Interviewer: This site mixes exposed greasy side chains with serines and acidic glutamates, so a binder has to cover the first without stranding the others away from water. The target is a carrier domain-containing protein from Syntrophobacteraceae, and the binder is a 67-residue miniprotein.

Target sequence: MSEAVLKTLQKTISELINCDENEVTPTTRLVEDLGFESIDFLELSMTLSQEYKLDIDEKTLFLSEFRPMMSSAKGGRLLDILTAAYPHLPREELRRLMEEAPRGNVLKVGHLVRYLDFKTGNTSQGSTTAHTFETNRP

Starting binder: SSLREELSDDVRRAFHIAIGLLGYPPLDEEEIDRYVDAIVDARMKGDDPDAREEAYEMMEEIIDELR

A model of the two together, with the target as the first chain:
Amino acid sequence: MSEAVLKTLQKTISELINCDENEVTPTTRLVEDLGFESIDFLELSMTLSQEYKLDIDEKTLFLSEFRPMMSSAKGGRLLDILTAAYPHLPREELRRLMEEAPRGNVLKVGHLVRYLDFKTGNTSQGSTTAHTFETNRP
Amino acid sequence: SSLREELSDDVRRAFHIAIGLLGYPPLDEEEIDRYVDAIVDARMKGDDPDAREEAYEMMEEIIDELR
């Protein structure tokens, strides 16, 4: 997990919702712990898009279809669907999120770090036509 | 793009975030379109630089009423 990305998120999120940076950890939940509302998510997305020069897929970044997908399938089939939808997250993490989802929104700061690492991580910046095997396929 | 187009896109995205992430009742696309148009029309009359903030406040009020 990138320390630089986490630091950027800590600063951005703490300024956005007026909290201490130390309240923003990889396991901190944006909705359940920090109380993010729709305007907060939108402003975060725009800030990250500008900071990283990315076309951000908000549905993937914020796991917005995670809970609806929980209703559409079960067990291993569900895990396969989630793995395809969220390639930036380890399969084992997605399994844990399936256990957490009945209790509330599962989105955590660490998931944002992984998305940004995935989109920028080691492979390309600003290139959409390179055959960089892992950056252009979600 | 015009201020109107940018505001319309922003408000529409905020509705989808509220529904998908925040667990608000689903709206179909026609309902979302009508709310977006109404909010944007109300805010564009003034050509106000603060139109984005006020549009978000109106959107949040509508969403709260749907709870």

Designer: Every structure and binding effect here comes from computation, not measurement.

Interviewer: Consider Ala18→Met/Tyr56→Phe in the binder. Does it raise, lower, or preserve predicted binding?

Designer: Ala18, on helix 1, only grazes the target's Ser38, while Tyr56, on helix 3, rests against its Ile39 and Leu42. The pair raises predicted binding, and both edits are kept. The binder shifts, with Met18 covering target Ser38 and Phe41, and Phe56 retaining the tyrosine's partners. Added nonpolar contact may help, but neither edit can take sole credit.

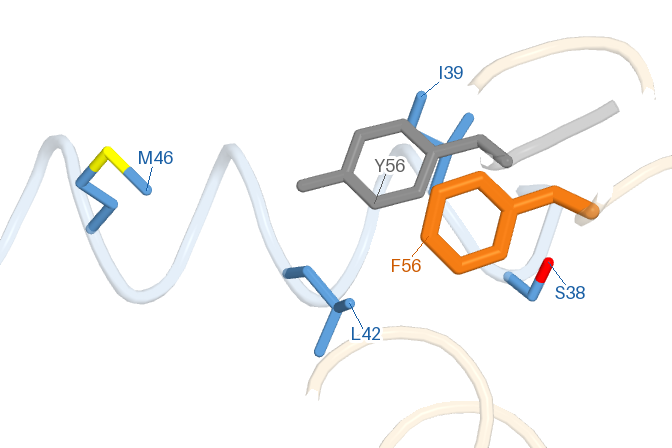
Tyr56→Phe, with the old side chain gray, the new one orange, and target Ser38, Ile39, Leu42 and Met46 blue. In every panel, a dashed line is a polar contact in that particular model; the description keeps to bonds found in a majority of the models.

Interviewer: On that background, does Glu60→Asp weaken binding?

Designer: Glu60, on helix 3, lies against the target's like-charged Glu37 and hydrogen-bonds to the side chain and backbone of its Ser38. No, the edit is predicted to strengthen binding, and it stays. Asp60 still bonds to Ser38 and remains near Glu37, so the shorter acid probably just fits this spot more comfortably.

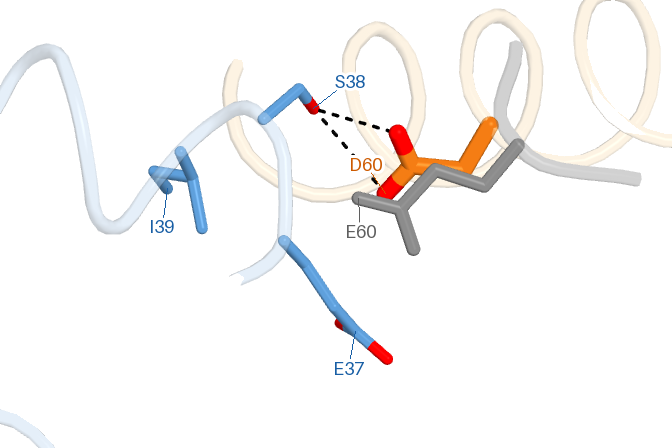
Glu60→Asp beside target Glu37, Ser38 and Ile39.

Interviewer: In which direction does Leu21→Ala/Phe56→Tyr push binding?

Designer: Leu21, on helix 1, touches target Phe41, Ser64 and Leu107, with a backbone hydrogen bond to target Arg67; Phe56 meets target Ile39 and Leu42. The predicted push is steeply downward, so both edits are dropped. No reliable bound arrangement emerges. Lost nonpolar bulk, the added hydroxyl, or both could be responsible.

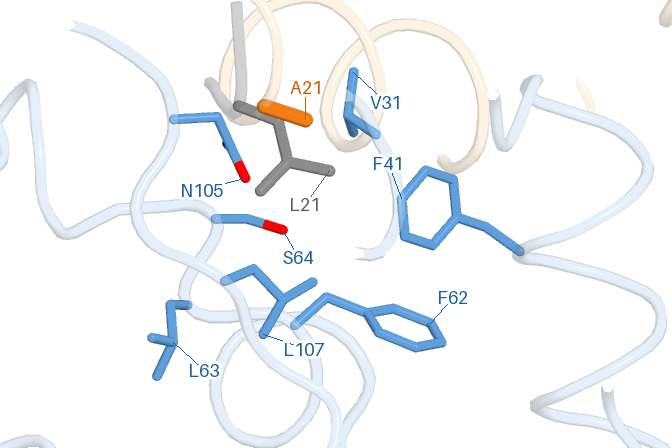
Leu21→Ala amid target residues including Phe41, Ser64 and Leu107.

Interviewer: What is your verdict on Asp10→Gln/Leu21→Val: a help, a hindrance, or neither?

Designer: Asp10, on helix 1, leans on target Leu42, and Leu21 has the partners just described. A predicted help, and both carry forward. Gln10 stays on Leu42, while Val21 touches target Phe41 and makes a backbone hydrogen bond to target Asn105. Valine may seat better, or shedding a negative charge may suit this acidic surface.

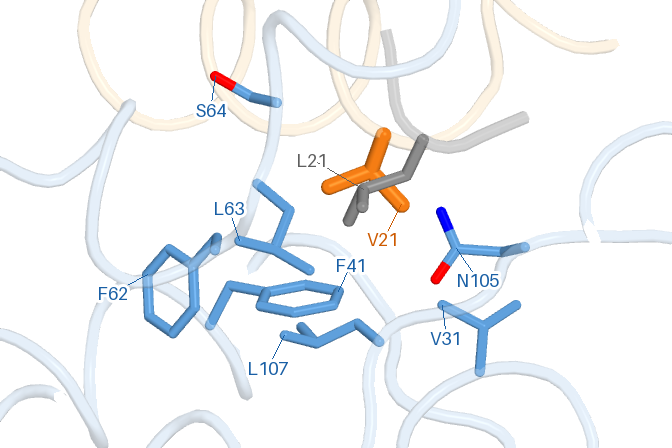
Leu21→Val with target Val31, Phe41 and Asn105 among its neighbours.

Interviewer: What is the expected affinity change for Gly20→Lys?

Designer: Gly20, on helix 1, just brushes target Ser64 and Pro68. A large decrease is expected, so glycine stays. The variant cannot be placed on the target with confidence. Perhaps there is no room for a long side chain, or the backbone needs glycine's flexibility.

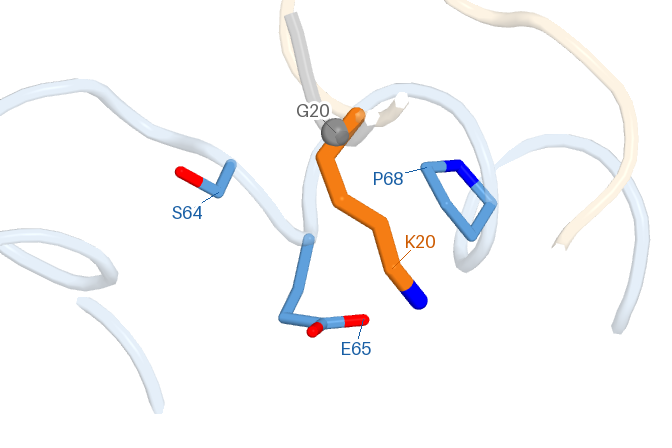
Gly20→Lys near target Ser64, Glu65 and Pro68.

Interviewer: Consider Met18→Gln. Does it raise, lower, or preserve binding?

Designer: Met18 lies across target Glu37, Ser38 and Phe41. The edit lowers predicted binding sharply and is discarded. Gln18 holds on to Ser38 alone. The side chains are similar in length, which suggests that methionine's nonpolar character is what suits the Phe41 ring.

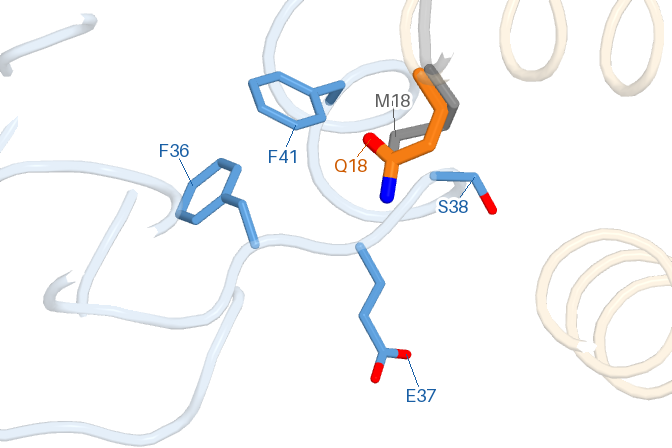
Met18→Gln facing target Phe36, Glu37, Ser38 and Phe41.

Interviewer: Does Leu22→His/Arg43→Ala/Met59→Leu weaken binding?

Designer: Leu22, on helix 1, skims target Arg67, and Met59, on helix 3, skims target Ser38. Arg43, on helix 2, has no lasting contact. No, modelled binding strengthens, and all three join the best design so far. Leu59 settles against Ser38, and the binder's Val21 gains target Val31. His22 only grazes Val31 and Arg67, and Ala43 stays clear. Snugger packing is plausible, though the round isolates no single edit.

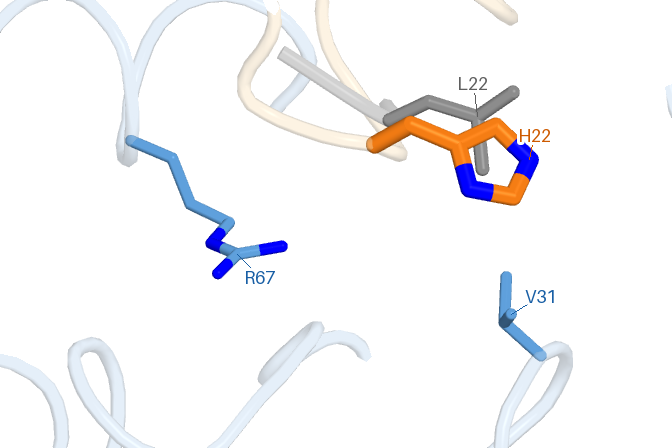
Leu22→His near target Val31 and Arg67.

Interviewer: In which direction does Glu30→Ala push binding?

Designer: Glu30, on helix 2, has no regular partner on the target. Predicted binding stays about where it is, and the edit is left out. Ala30 has no partner either, and the binder's Val21 slips off target Val31 at no evident cost.

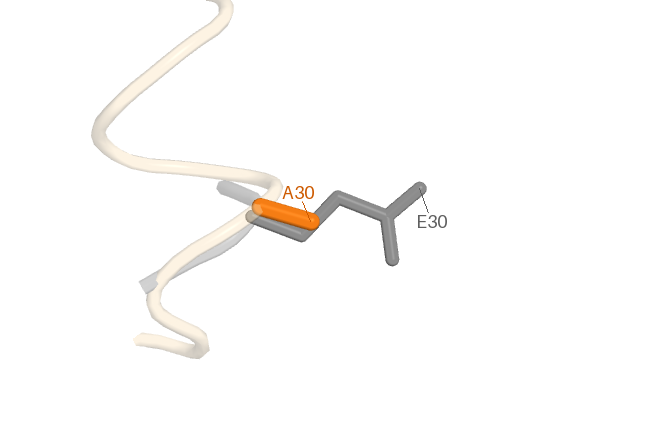
Glu30→Ala, with no target residue near enough to draw.

Interviewer: Could you give me your verdict on Glu57→Arg/Asp64→Glu: a help, a hindrance, or neither?

Designer: Both sit on helix 3 without steadily engaging the target. Neither, really, in the prediction, so they are not adopted. The new residues remain unengaged, and Val21 again loses target Val31. Even a charge reversal seems tolerable away from the interface.

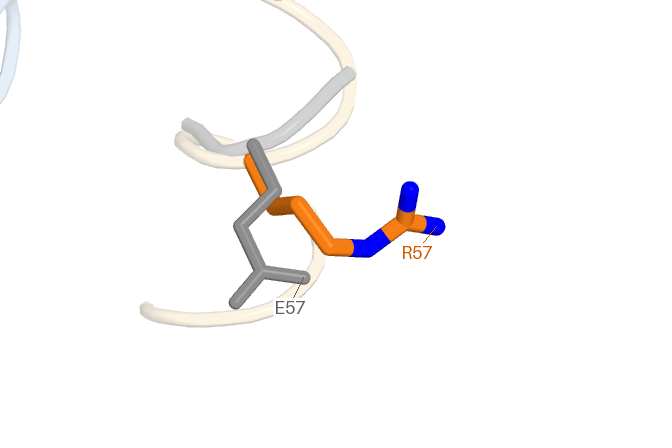
Glu57→Arg, with no target residue close enough to appear.

Interviewer: What is the expected affinity change for Phe56→Tyr/Asp60→Leu?

Designer: Phe56 covers target Ser38, Ile39 and Leu42, and Asp60 hydrogen-bonds to that serine's side chain and backbone. A large predicted decrease, and the pair is rejected. No trustworthy complex results. Leucine removes the like charge beside target Glu37, but its side chain cannot hydrogen-bond, which may cost more. The tyrosine could also contribute.

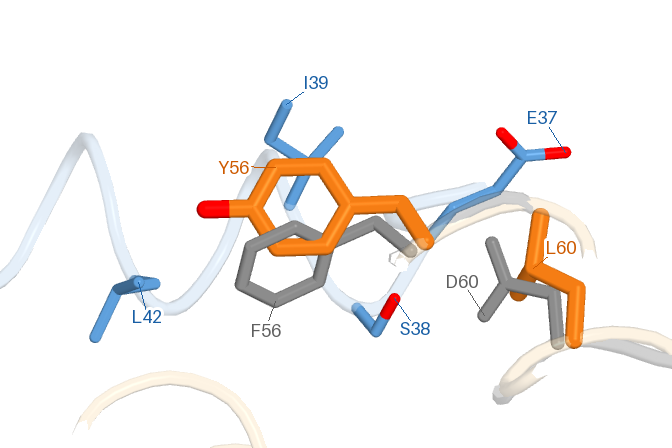
Phe56→Tyr/Asp60→Leu laid onto the earlier design's pose, beside target Glu37, Ser38, Ile39 and Leu42.

Interviewer: Consider Ile17→Val/Leu59→Met. Does it raise, lower, or preserve binding?

Designer: Ile17, on helix 1, contacts target Phe41, Glu58 and Phe62, and Leu59 rests on target Ser38. The pair lowers computed binding and is set aside. Val17 keeps the rings but loses Glu58, and Met59 hardly reaches Ser38. The binder's Arg13 shifts its packing from target Leu42 to Glu58, and its His16 picks up target Lys59. Looser packing at either edited position could explain the decline.

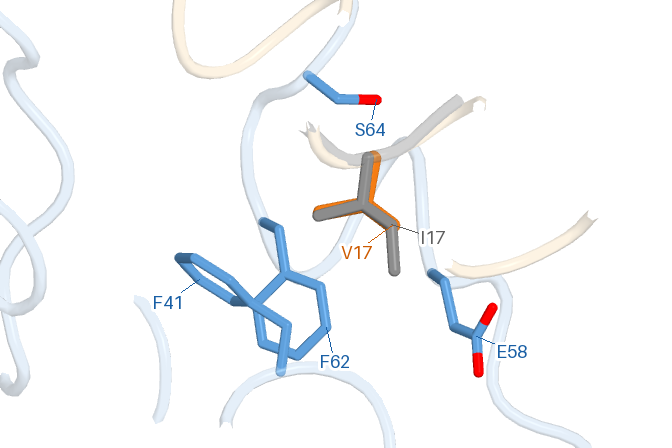
Ile17→Val beside target Phe41, Glu58, Phe62 and Ser64.

Interviewer: Does His16→Lys/Met18→Ala weaken binding?

Designer: In the best design so far, His16 on helix 1 has no stable contact, while Met18 spans target Glu37, Ser38 and Phe41. Yes, it is predicted to, so neither is kept. Lys16 merely brushes target Ser64, and Ala18 loses the methionine's contacts. That loss is the likelier cause, given the glutamine result.

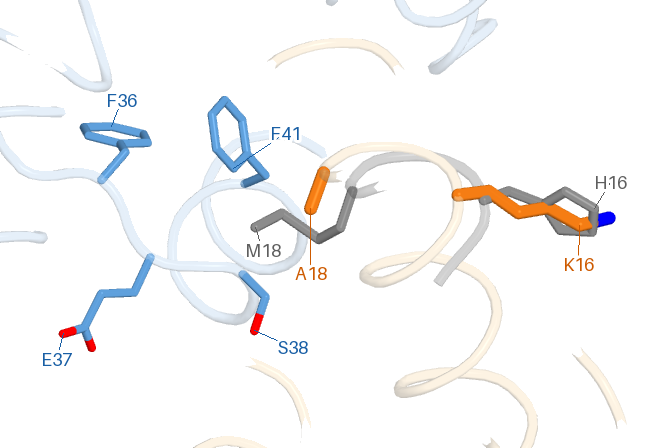
His16→Lys/Met18→Ala with target Phe36, Glu37, Ser38 and Phe41.

Interviewer: In which direction does Asp50→Val push binding?

Designer: Asp50 sits in a binder loop, with no consistent hold on the target. Nowhere much; modelled binding stays put, and aspartate remains. Val50 finds no partner either, so its greasy surface presumably has nothing to offer here.

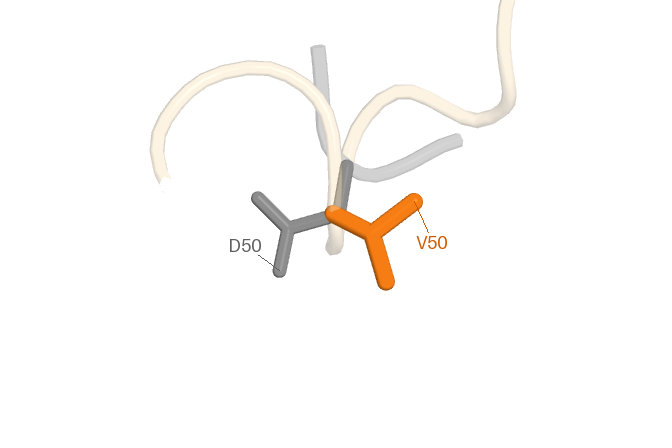
Asp50→Val, with no target residue within drawing range.

Interviewer: And your verdict on Arg13→Lys/Phe56→Tyr: help, hindrance, or neither?

Designer: Arg13, on helix 1, lies on target Leu42 and forms a salt bridge with target Glu58; Phe56 covers target Ser38, Ile39 and Leu42. A major predicted hindrance, so both are dropped. Lys13 keeps the bridge but leaves Leu42, and Tyr56 loses Ser38. The binder's Gln10 also leaves Leu42, and its Arg52 loses a salt bridge to target Glu43. Every return to tyrosine has fared badly, which casts suspicion on the hydroxyl, but another edit always comes with it.

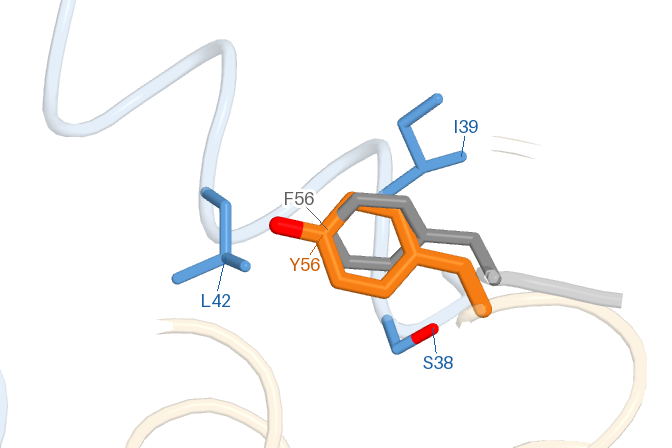
Phe56→Tyr against target Ser38, Ile39 and Leu42.

Interviewer: What is the expected affinity change for Ala14→Leu?

Designer: Ala14, on helix 1, lightly touches target Ser38. A large decrease is expected, and alanine stays. Leu14 does reach target Ser38 and Leu42, but the binder's Arg13 loses Leu42, and its Phe56 and Leu59 lose Ser38. The extra bulk seems to crowd out its own neighbours.

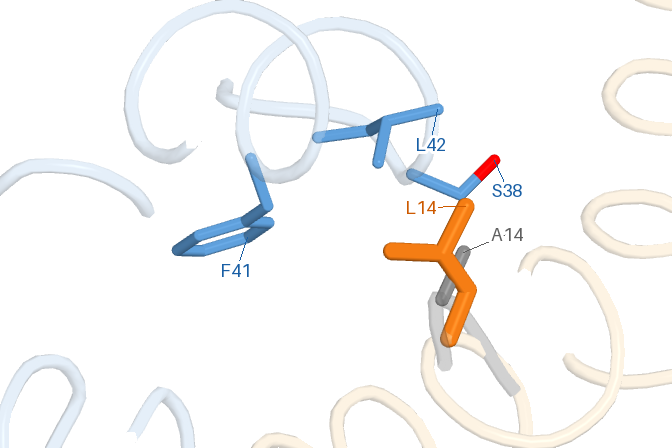
Ala14→Leu facing target Ser38, Phe41 and Leu42.

Interviewer: Consider Glu5→Asp/Val11→Ile. Does it raise, lower, or preserve binding?

Designer: Both are on helix 1, and neither keeps contact with the target. The pair raises predicted binding and is carried forward. The new residues also stay off the interface, while Phe56 gains a backbone hydrogen bond to target Ser38. A subtle change in helix packing is possible, but direct contacts don't explain the gain.

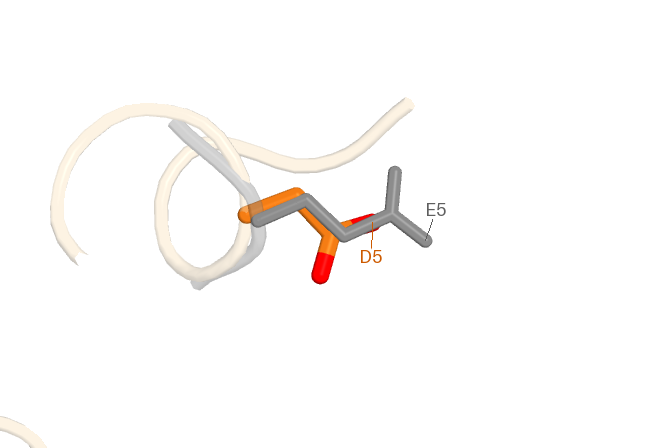
Glu5→Asp, with no target residue close enough to show.

Interviewer: Does Glu30→Ala/Arg67→Gln weaken binding?

Designer: Glu30 on helix 2 and the binder's own Arg67, at its tail, lack steady target partners. No, predicted binding looks essentially unaffected, and the edits are not taken up. The replacements find no partners either, which probably explains the indifference.

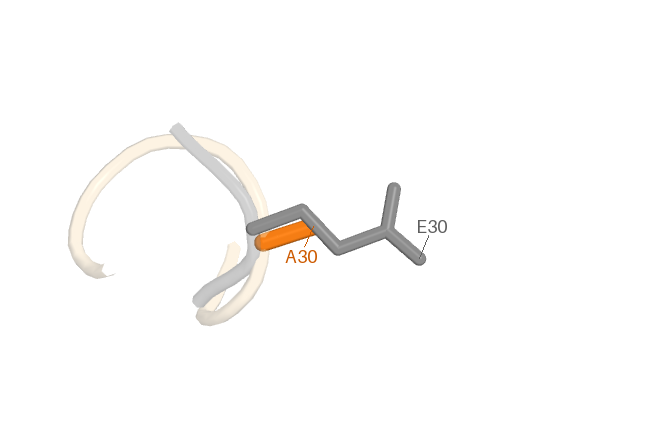
Glu30→Ala, too far from the target for any of its residues to be drawn.

Interviewer: Which design comes out best overall?

Designer: The one carrying Glu5→Asp/Asp10→Gln/Val11→Ile/Ala18→Met/Leu21→Val/Leu22→His/Arg43→Ala/Tyr56→Phe/Met59→Leu/Glu60→Asp. It is predicted to bind far better than the start, with a confidently modelled interface.

Its sequence: SSLRDELSDQIRRAFHIMIGVHGYPPLDEEEIDRYVDAIVDAAMKGDDPDAREEAFEMLDEIIDELR

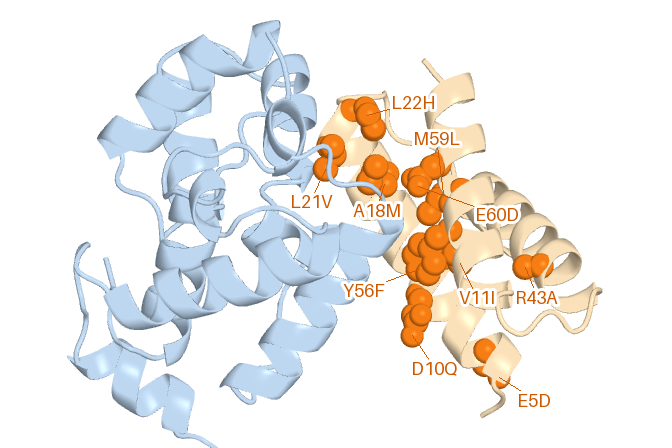
The whole final complex, with the target pale blue, the binder pale orange, and side chains that differ from the start as orange spheres.

Interviewer: So what does this target want from a binder?

Designer: The predictions favor nonpolar cover for the target's Ile39, Phe41, Leu42 and Phe62. Binder helix 1 supplies Ile17, Met18 and Val21 around Phe41, with the clearest evidence for methionine, and helix 3 adds the plain ring of Phe56 over Ile39 and Leu42.

They also favor enclosing target Ser38, with the binder's Met18, Phe56 and Leu59 against it and the short acid Asp60 hydrogen-bonding to it, despite target Glu37 nearby. Binder Arg13 and Arg52 pair with target Glu58 and Glu43, while Arg13 and Gln10 help cover Leu42.

They favor keeping binder positions 14 and 20 small, and disfavor a polar amide at 18. Alanine at 18 or 21, tyrosine at 56 and leucine at 60 also look risky, though each is seen only alongside other changes. Edits away from the interface mostly leave predicted binding alone, with Glu5→Asp/Val11→Ile the clear exception.